How does a small helical protein grip a sheet where greasy patches lie among charged side chains? It has to cover the nonpolar surface while leaving each nearby charge with a partner or with access to water. That is the problem posed by this site on a sensory transduction regulator from Actinomycetota.

The target: MTREVELREQAVEAIEKWIAEQDELEVERLDDHSWVVALAGEKKRTIGLFLSVGDRTLVAQAHFMRAPDENVAALYELLLKRHQRSYTLRFSVEESGDILLVGVVPLRAITIEEVDTLAGAVLTVADETFNAALRLGFEGYIEREQRWRERTGQGRNPIS

The starting minibinder, 63 residues long: MTYFDRVIAAYEAFVRAYRRAVEAGDEEAIEELERLGDENDDAFSMAGRVLRHRRRERGEDDQ

Modelled complex:
């Protein structure tokens, strides 16, 4: 049994213990080394956190926002500035243009406490950044939705 | 039924409805389904990724 295998199994154990310590966490075990957990934010109501234990790293990924309609440069600048206080996380753009929040942590650093910190940071960063990013990336869509509701008498639907 | 089972079922129903609306050229249905997708972007993106992982685990994505 190699050291890499031992570190992987220790990381899996830390994640399972972290899950067991959470109250009412919605978890789906995808395979022996991968999970998705549903985190609940105030502004971004559902954050699907994917955790994958690789050979040498834990990868944490959450879908943050679909590809923006407009103000792309201003949106990317906002996200880059958020990195100053995003723990080890980074916003990333996948090939589709969708925006992810990503963290990569060496398996040597994985403890229950590190998993908790990482998940908490994903929740906090995604939830606190979501409305500002939405207003930049989808300004026109939001305005058209408000005008449509006014014409139909359904009232306003502000972005939460 | 688990939370993830419900989310995945809702996503699969959404995809079927969207496909039918596109095939029919039903622009009003397409608009309403796109609003529904936007309102559920987080959950549906999560569901789609779970489904892709399940297919990869079974080897179906190699085809």
């Amino acid at each position: 049994m190699t050291r890499e295998v031992e570190l992987r199994e220790q990381a899996v154990e830390a994640i399972e213990k972290w899950i067991a310590e959470q109250d009412e966490l919605e978890v789906e075990r995808l395979d022996d080394h991968s999970w998705v957990v549903a985190l609940a934010g105030e502004k971004k109501r559902t954050i699907g956190l994917f955790l994958s234990v690789g050979d040498r790293t834990l990868v944490a990924q959450a879908h943050f926002m679909r590809a923006p309609d407009e103000n792309v440069a201003a949106l990317y600048e906002l996200l880059l500035k958020r990195h100053q206080r995003s723990y080890t996380l980074r916003f990333s753009v996948e090939e589709s243009g969708d925006i992810l929040l990503v963290g990569v942590v060496p398996l040597r650093a994985i403890t229950i406490e590190e998993v908790d910190t990482l998940a908490g940071a994903v929740l906090t960063v995604a939830d606190e950044t979501f409305n500002a990013a939405l207003r930049l990336g989808f300004e026109g869509y939001i305005e058209r939705e408000q005008r449509w509701r006014e014409r139909t008498g359904q009232g306003r639907n502000p972005i939460s | 039924m688990t939370y993830f089972d419900r989310v995945i079922a809702a996503y699969e129903a959404f995809v079927r409805a969207y496909r039918r609306a596109v095939e029919a050229g039903d622009e009003e249905a397409i608009e309403e389904l796109e609003r529904l997708g936007d309102e559920n972007d987080d959950a549906f993106s999560m569901a789609g990724r779970v489904l892709r992982h399940r297919r990869r685990e079974r080897g179906e994505d190699d085809q």

Every structure and outcome here is a computed prediction, not a lab result.

The binder's first helix lays Y3 and F4 on the target's strands. Its second runs across target V36, F50 and H63, with salt bridges around them. Each variant makes a substitution in the reference, meaning the best design so far, and is compared with it.

## R54H

What is the expected effect of R54H on binding? It is expected to diminish binding greatly. In the reference, R54 on the second helix forms a salt bridge with target E28. With histidine, the binder has no reliable predicted placement. Histidine is shorter and mostly neutral, so it probably cannot maintain that pairing.

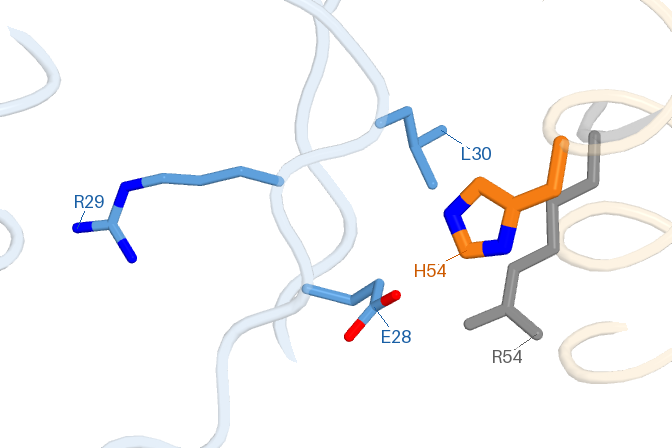
R54H, with the old side chain in grey, the new one in orange, and target E28, R29 and L30 in blue. These views use one predicted model apiece and draw its polar contacts as dashes; the text follows the consensus of the predictions, so the two can differ.

## E34R

How would E34R change the interaction? It is predicted to strengthen it, and this variant becomes the reference. Neither side chain at this second-helix position touches the target consistently, but binder D41 now packs against target H63 and hydrogen-bonds to it. Reversing the charge may suit an acidic target, though no direct contact establishes that.

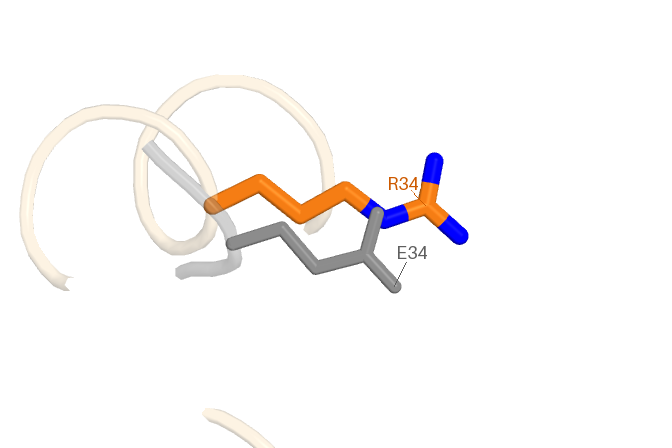
E34R, with no target residue close enough to draw.

## F4Y

Is F4Y harmful or helpful to the complex? Very harmful, by prediction. Binder F4 lies against target E26, V27, E28, V36 and V37, whereas the tyrosine variant finds no convincing pose. The only addition is a hydroxyl, which may lack room or be costly to bury.

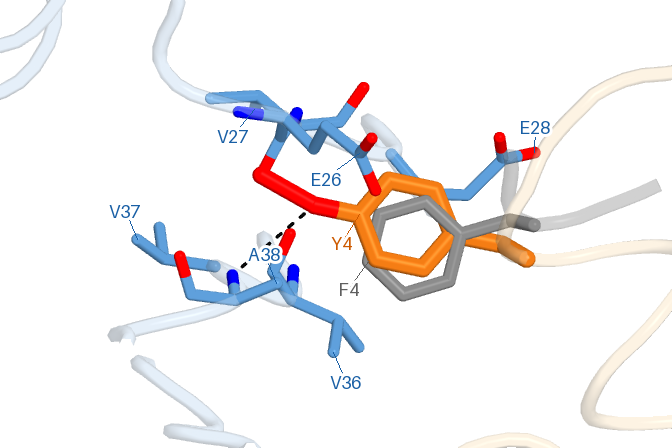
F4Y beside target E26 to E28 and V36 to A38.

## Y3S

Is complex formation favoured or disfavoured by Y3S? It is computed to be strongly disfavoured. Binder Y3 rests on target E26 and A38, and with serine the arrangement of the complex becomes uncertain. Serine is probably too small to cover that surface.

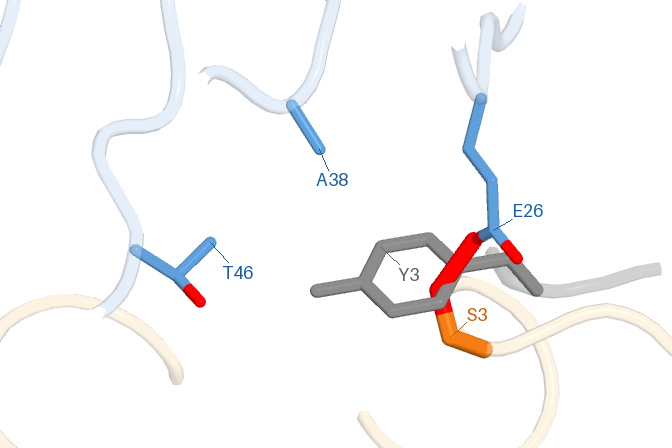
Y3S near target E26, A38 and T46.

## F4V

True or false: with F4V, the binder holds less well than the reference? True, and the predicted loss is large. Phenylalanine's packing across the target strands gives way to an unsettled complex. Valine is hydrophobic too, so the ring's reach and flat shape seem to matter.

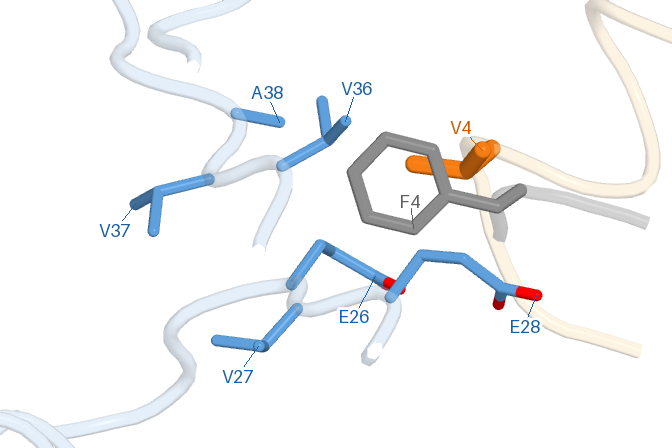
F4V with target E26 to E28 and V36 to A38.

## Y3K

What should Y3K do to binding? It is expected to diminish it. Lysine still leans on target E26 but loses tyrosine's contact with A38. Its long chain appears to replace part of the ring's packing, which would explain why it costs less than serine.

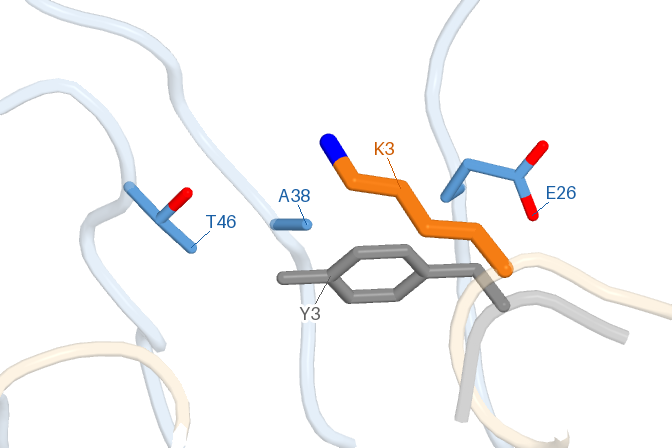
Y3K beside target E26, A38 and T46.

## S45D

How would S45D alter the interaction? Hardly at all in the prediction, so the reference stays. Aspartate keeps serine's packing against target H63, loses its hydrogen bond there, and sits near the like charge of target D98. Binder D41 and R49 also lose hydrogen bonds. Gains may offset this: R49 pairs with target E94, and binder F4 reaches target A38.

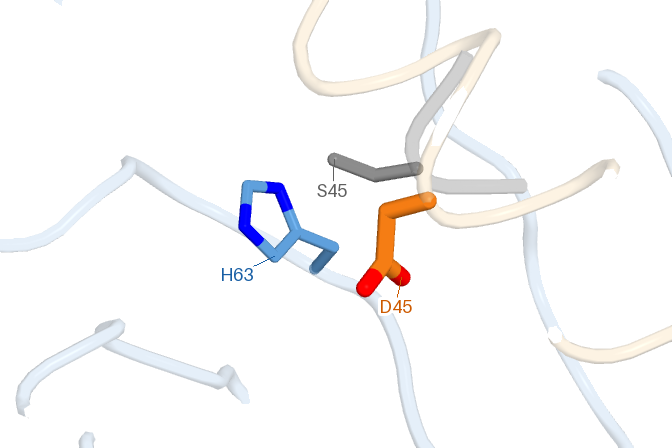
S45D next to target H63.

## F4R

Does F4R help or harm the complex? It is predicted to harm it badly. Phenylalanine covers a patch that includes target V36 and V37, and with arginine no dependable pose emerges. Target E26 and E28 offer opposite charges, but these apparently cannot make up for the lost ring.

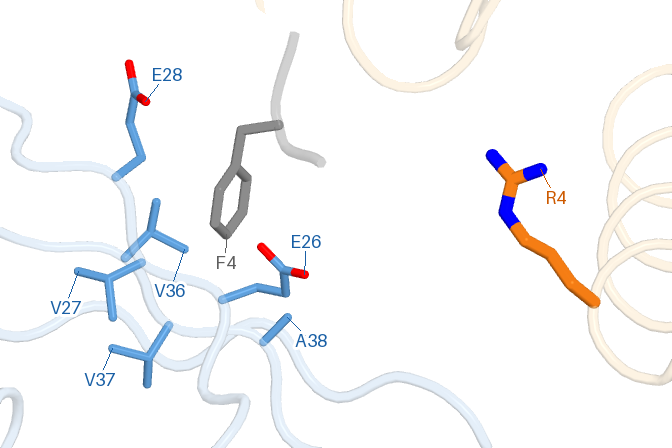
F4R, laid onto the reference's pose, with target E26 to E28 and V36 to A38.

## R49W

Does R49W favour or disfavour complex formation? Neither: predicted binding is about the same, and arginine stays. Binder R49 packs against target F50 and Q61 and hydrogen-bonds to Q61. Tryptophan gives up Q61 and spreads over target V36, G48, L49, F50, A62 and H63. Meanwhile binder M46 and V50 leave F50 for other partners, so the broader packing looks like an even trade.

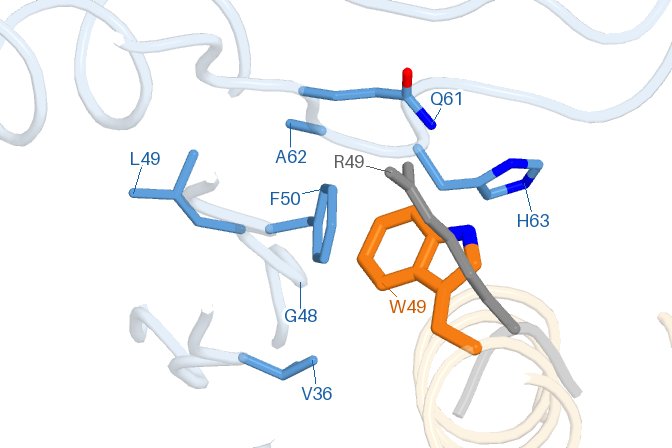
R49W among target V36, G48 to F50 and Q61 to H63.

## D41E

True or false: D41E loosens the binder's hold? False; it is modelled to bind about as well, and is not carried forward. Glutamate preserves aspartate's packing and hydrogen bond with target H63, and also touches target R66, bonding to its backbone. Ordering a longer side chain may cancel that gain.

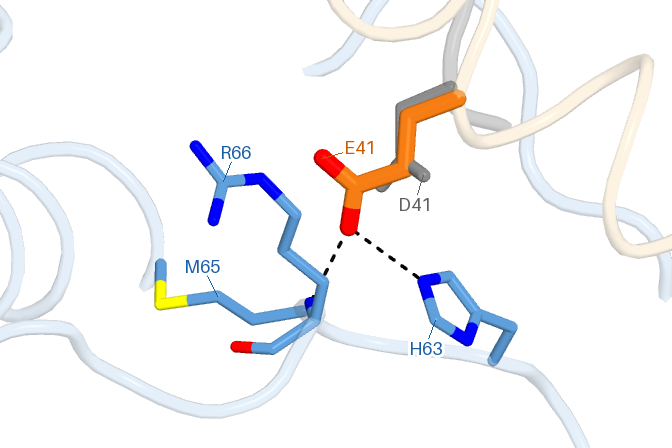
D41E near target H63, M65 and R66.

## R49L

What effect is R49L expected to have? A large drop in predicted binding. Leucine keeps arginine's contact with target F50 but loses Q61, while binder D41 parts from target H63 and binder M46 from F50. Leucine seems to supply neither arginine's polar reach nor tryptophan's compensating breadth.

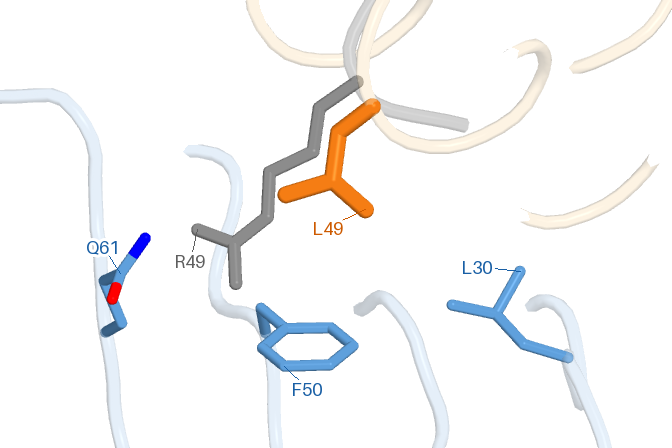
R49L with target L30, F50 and Q61.

## A43L

How would A43L affect the interaction? It is computed to strengthen it, and joins E34R in the reference. Alanine at this second-helix position makes no lasting contact, but leucine reaches target T46. The larger side chain probably extends the packed surface without disturbing its neighbours.

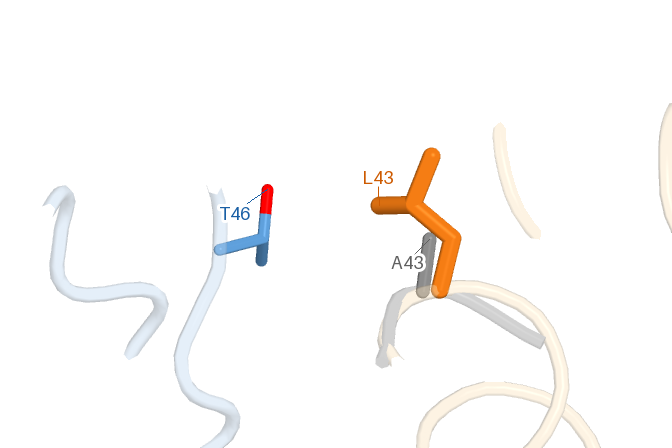
A43L beside target T46.

## D42S

Is D42S helpful or harmful? Severely harmful, in the prediction. Binder D42 forms a salt bridge with target K44 and lies against T46. Serine instead hydrogen-bonds to the target backbone at G48 and H63. Binder D41 takes over K44, but both it and binder S45 lose their hydrogen bonds to H63. Removing the charge appears to rearrange the whole polar network.

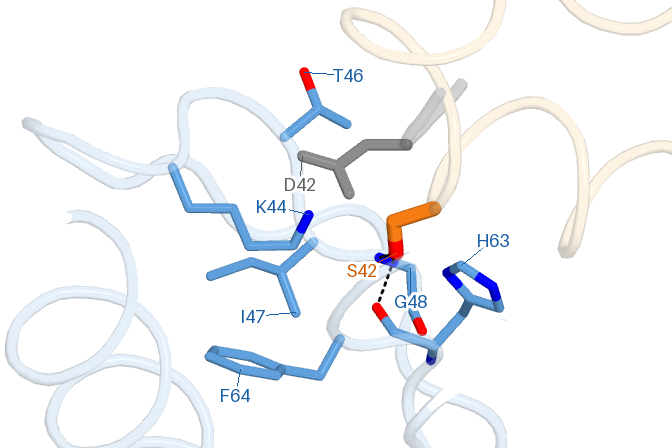
D42S among target K44, T46 to G48, H63 and F64.

## Y3R

Is the complex favoured or disfavoured by Y3R? The prediction is that it is disfavoured. Arginine retains packing against target E26, adds a salt bridge to it and hydrogen-bonds to target T46. However, tyrosine's contact with A38 goes, as does the bond from binder S45 to target H63. New polar contacts seem a poor exchange for the ring.

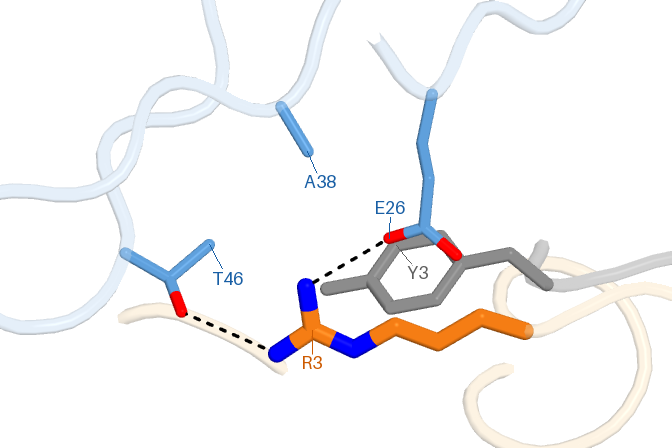
Y3R with target E26, A38 and T46.

## R35K

True or false: R35K binds less well than the reference? False; predicted binding is roughly level, and arginine is retained. Binder R35 forms a salt bridge with target E145 and rests against W148, while lysine only grazes E145. These contacts with the target's helix may therefore contribute little.

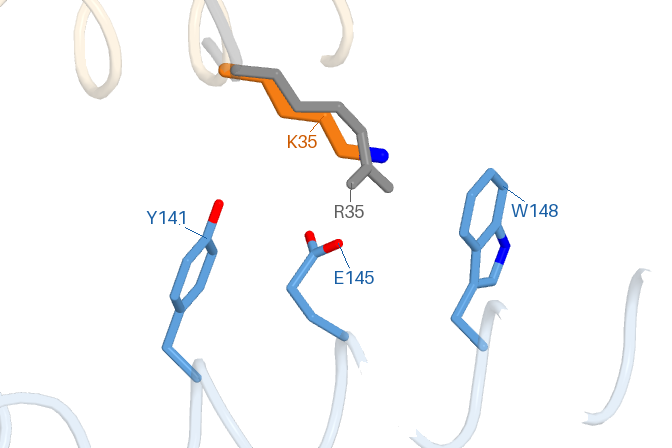
R35K near target Y141, E145 and W148.

## I8V

What is the expected effect of I8V? It is expected to enhance binding, and the variant becomes the reference. Neither residue at this first-helix position contacts the target consistently. Elsewhere, binder F4, D42 and M46 gain packing against target A38, K44 and T46 respectively, while binder S45 loses its hydrogen bond to target H63 and binder V50 leaves target L30. The smaller side chain may let the helices settle differently, but the contacts leave the cause open.

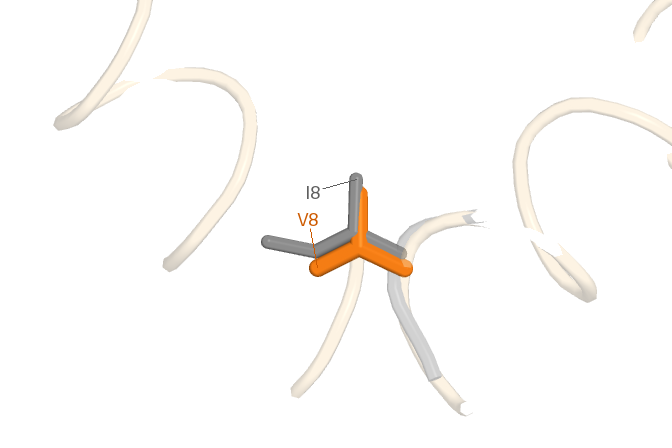
I8V, with no target residue near enough to show.

## What this target wants

The best design overall is I8V/E34R/A43L, with a confidently modelled interface and far better predicted binding than the start.

Its sequence: MTYFDRVVAAYEAFVRAYRRAVEAGDEEAIEELRRLGDENDDLFSMAGRVLRHRRRERGEDDQ

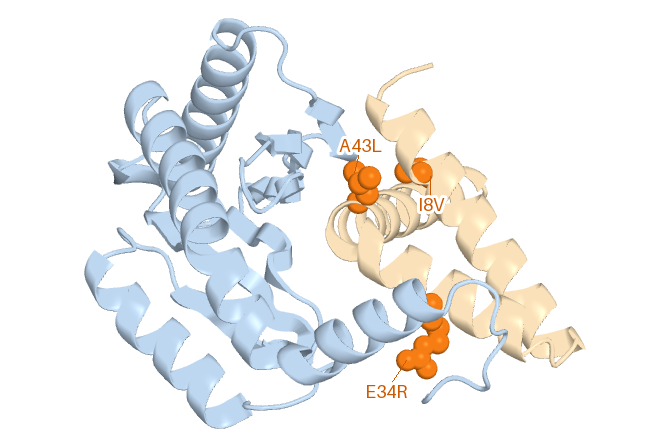
The final complex, with the target in pale blue, the binder in pale orange and the I8V/E34R/A43L side chains as orange spheres.

On the binder's first helix, the predictions favour aromatic rings laid over the target's strands. Position 4 wants phenylalanine, with tyrosine, valine and arginine all faring far worse. Position 3 prefers tyrosine to a small or positively charged residue, even beside an acidic partner.

On the second helix, they favour aspartate at 42 facing target K44, arginine at 54 facing target E28, and leucine at 43 against target T46. Position 49 accepts arginine's hydrogen bond or tryptophan's broad packing. Binder M46 and V50 cover target V36 and F50, though neither was varied. Positions 35, 41 and 45 tolerate the polar replacements tried, and away from direct contact, valine at 8 and arginine at 34 are preferred.

The changes to avoid, by these predictions, are replacing the first helix's interface rings, putting short neutral residues at 42 or 54, and shrinking position 49 to leucine. An added contact is not enough to justify a substitution, since it has to outweigh whatever is lost around it.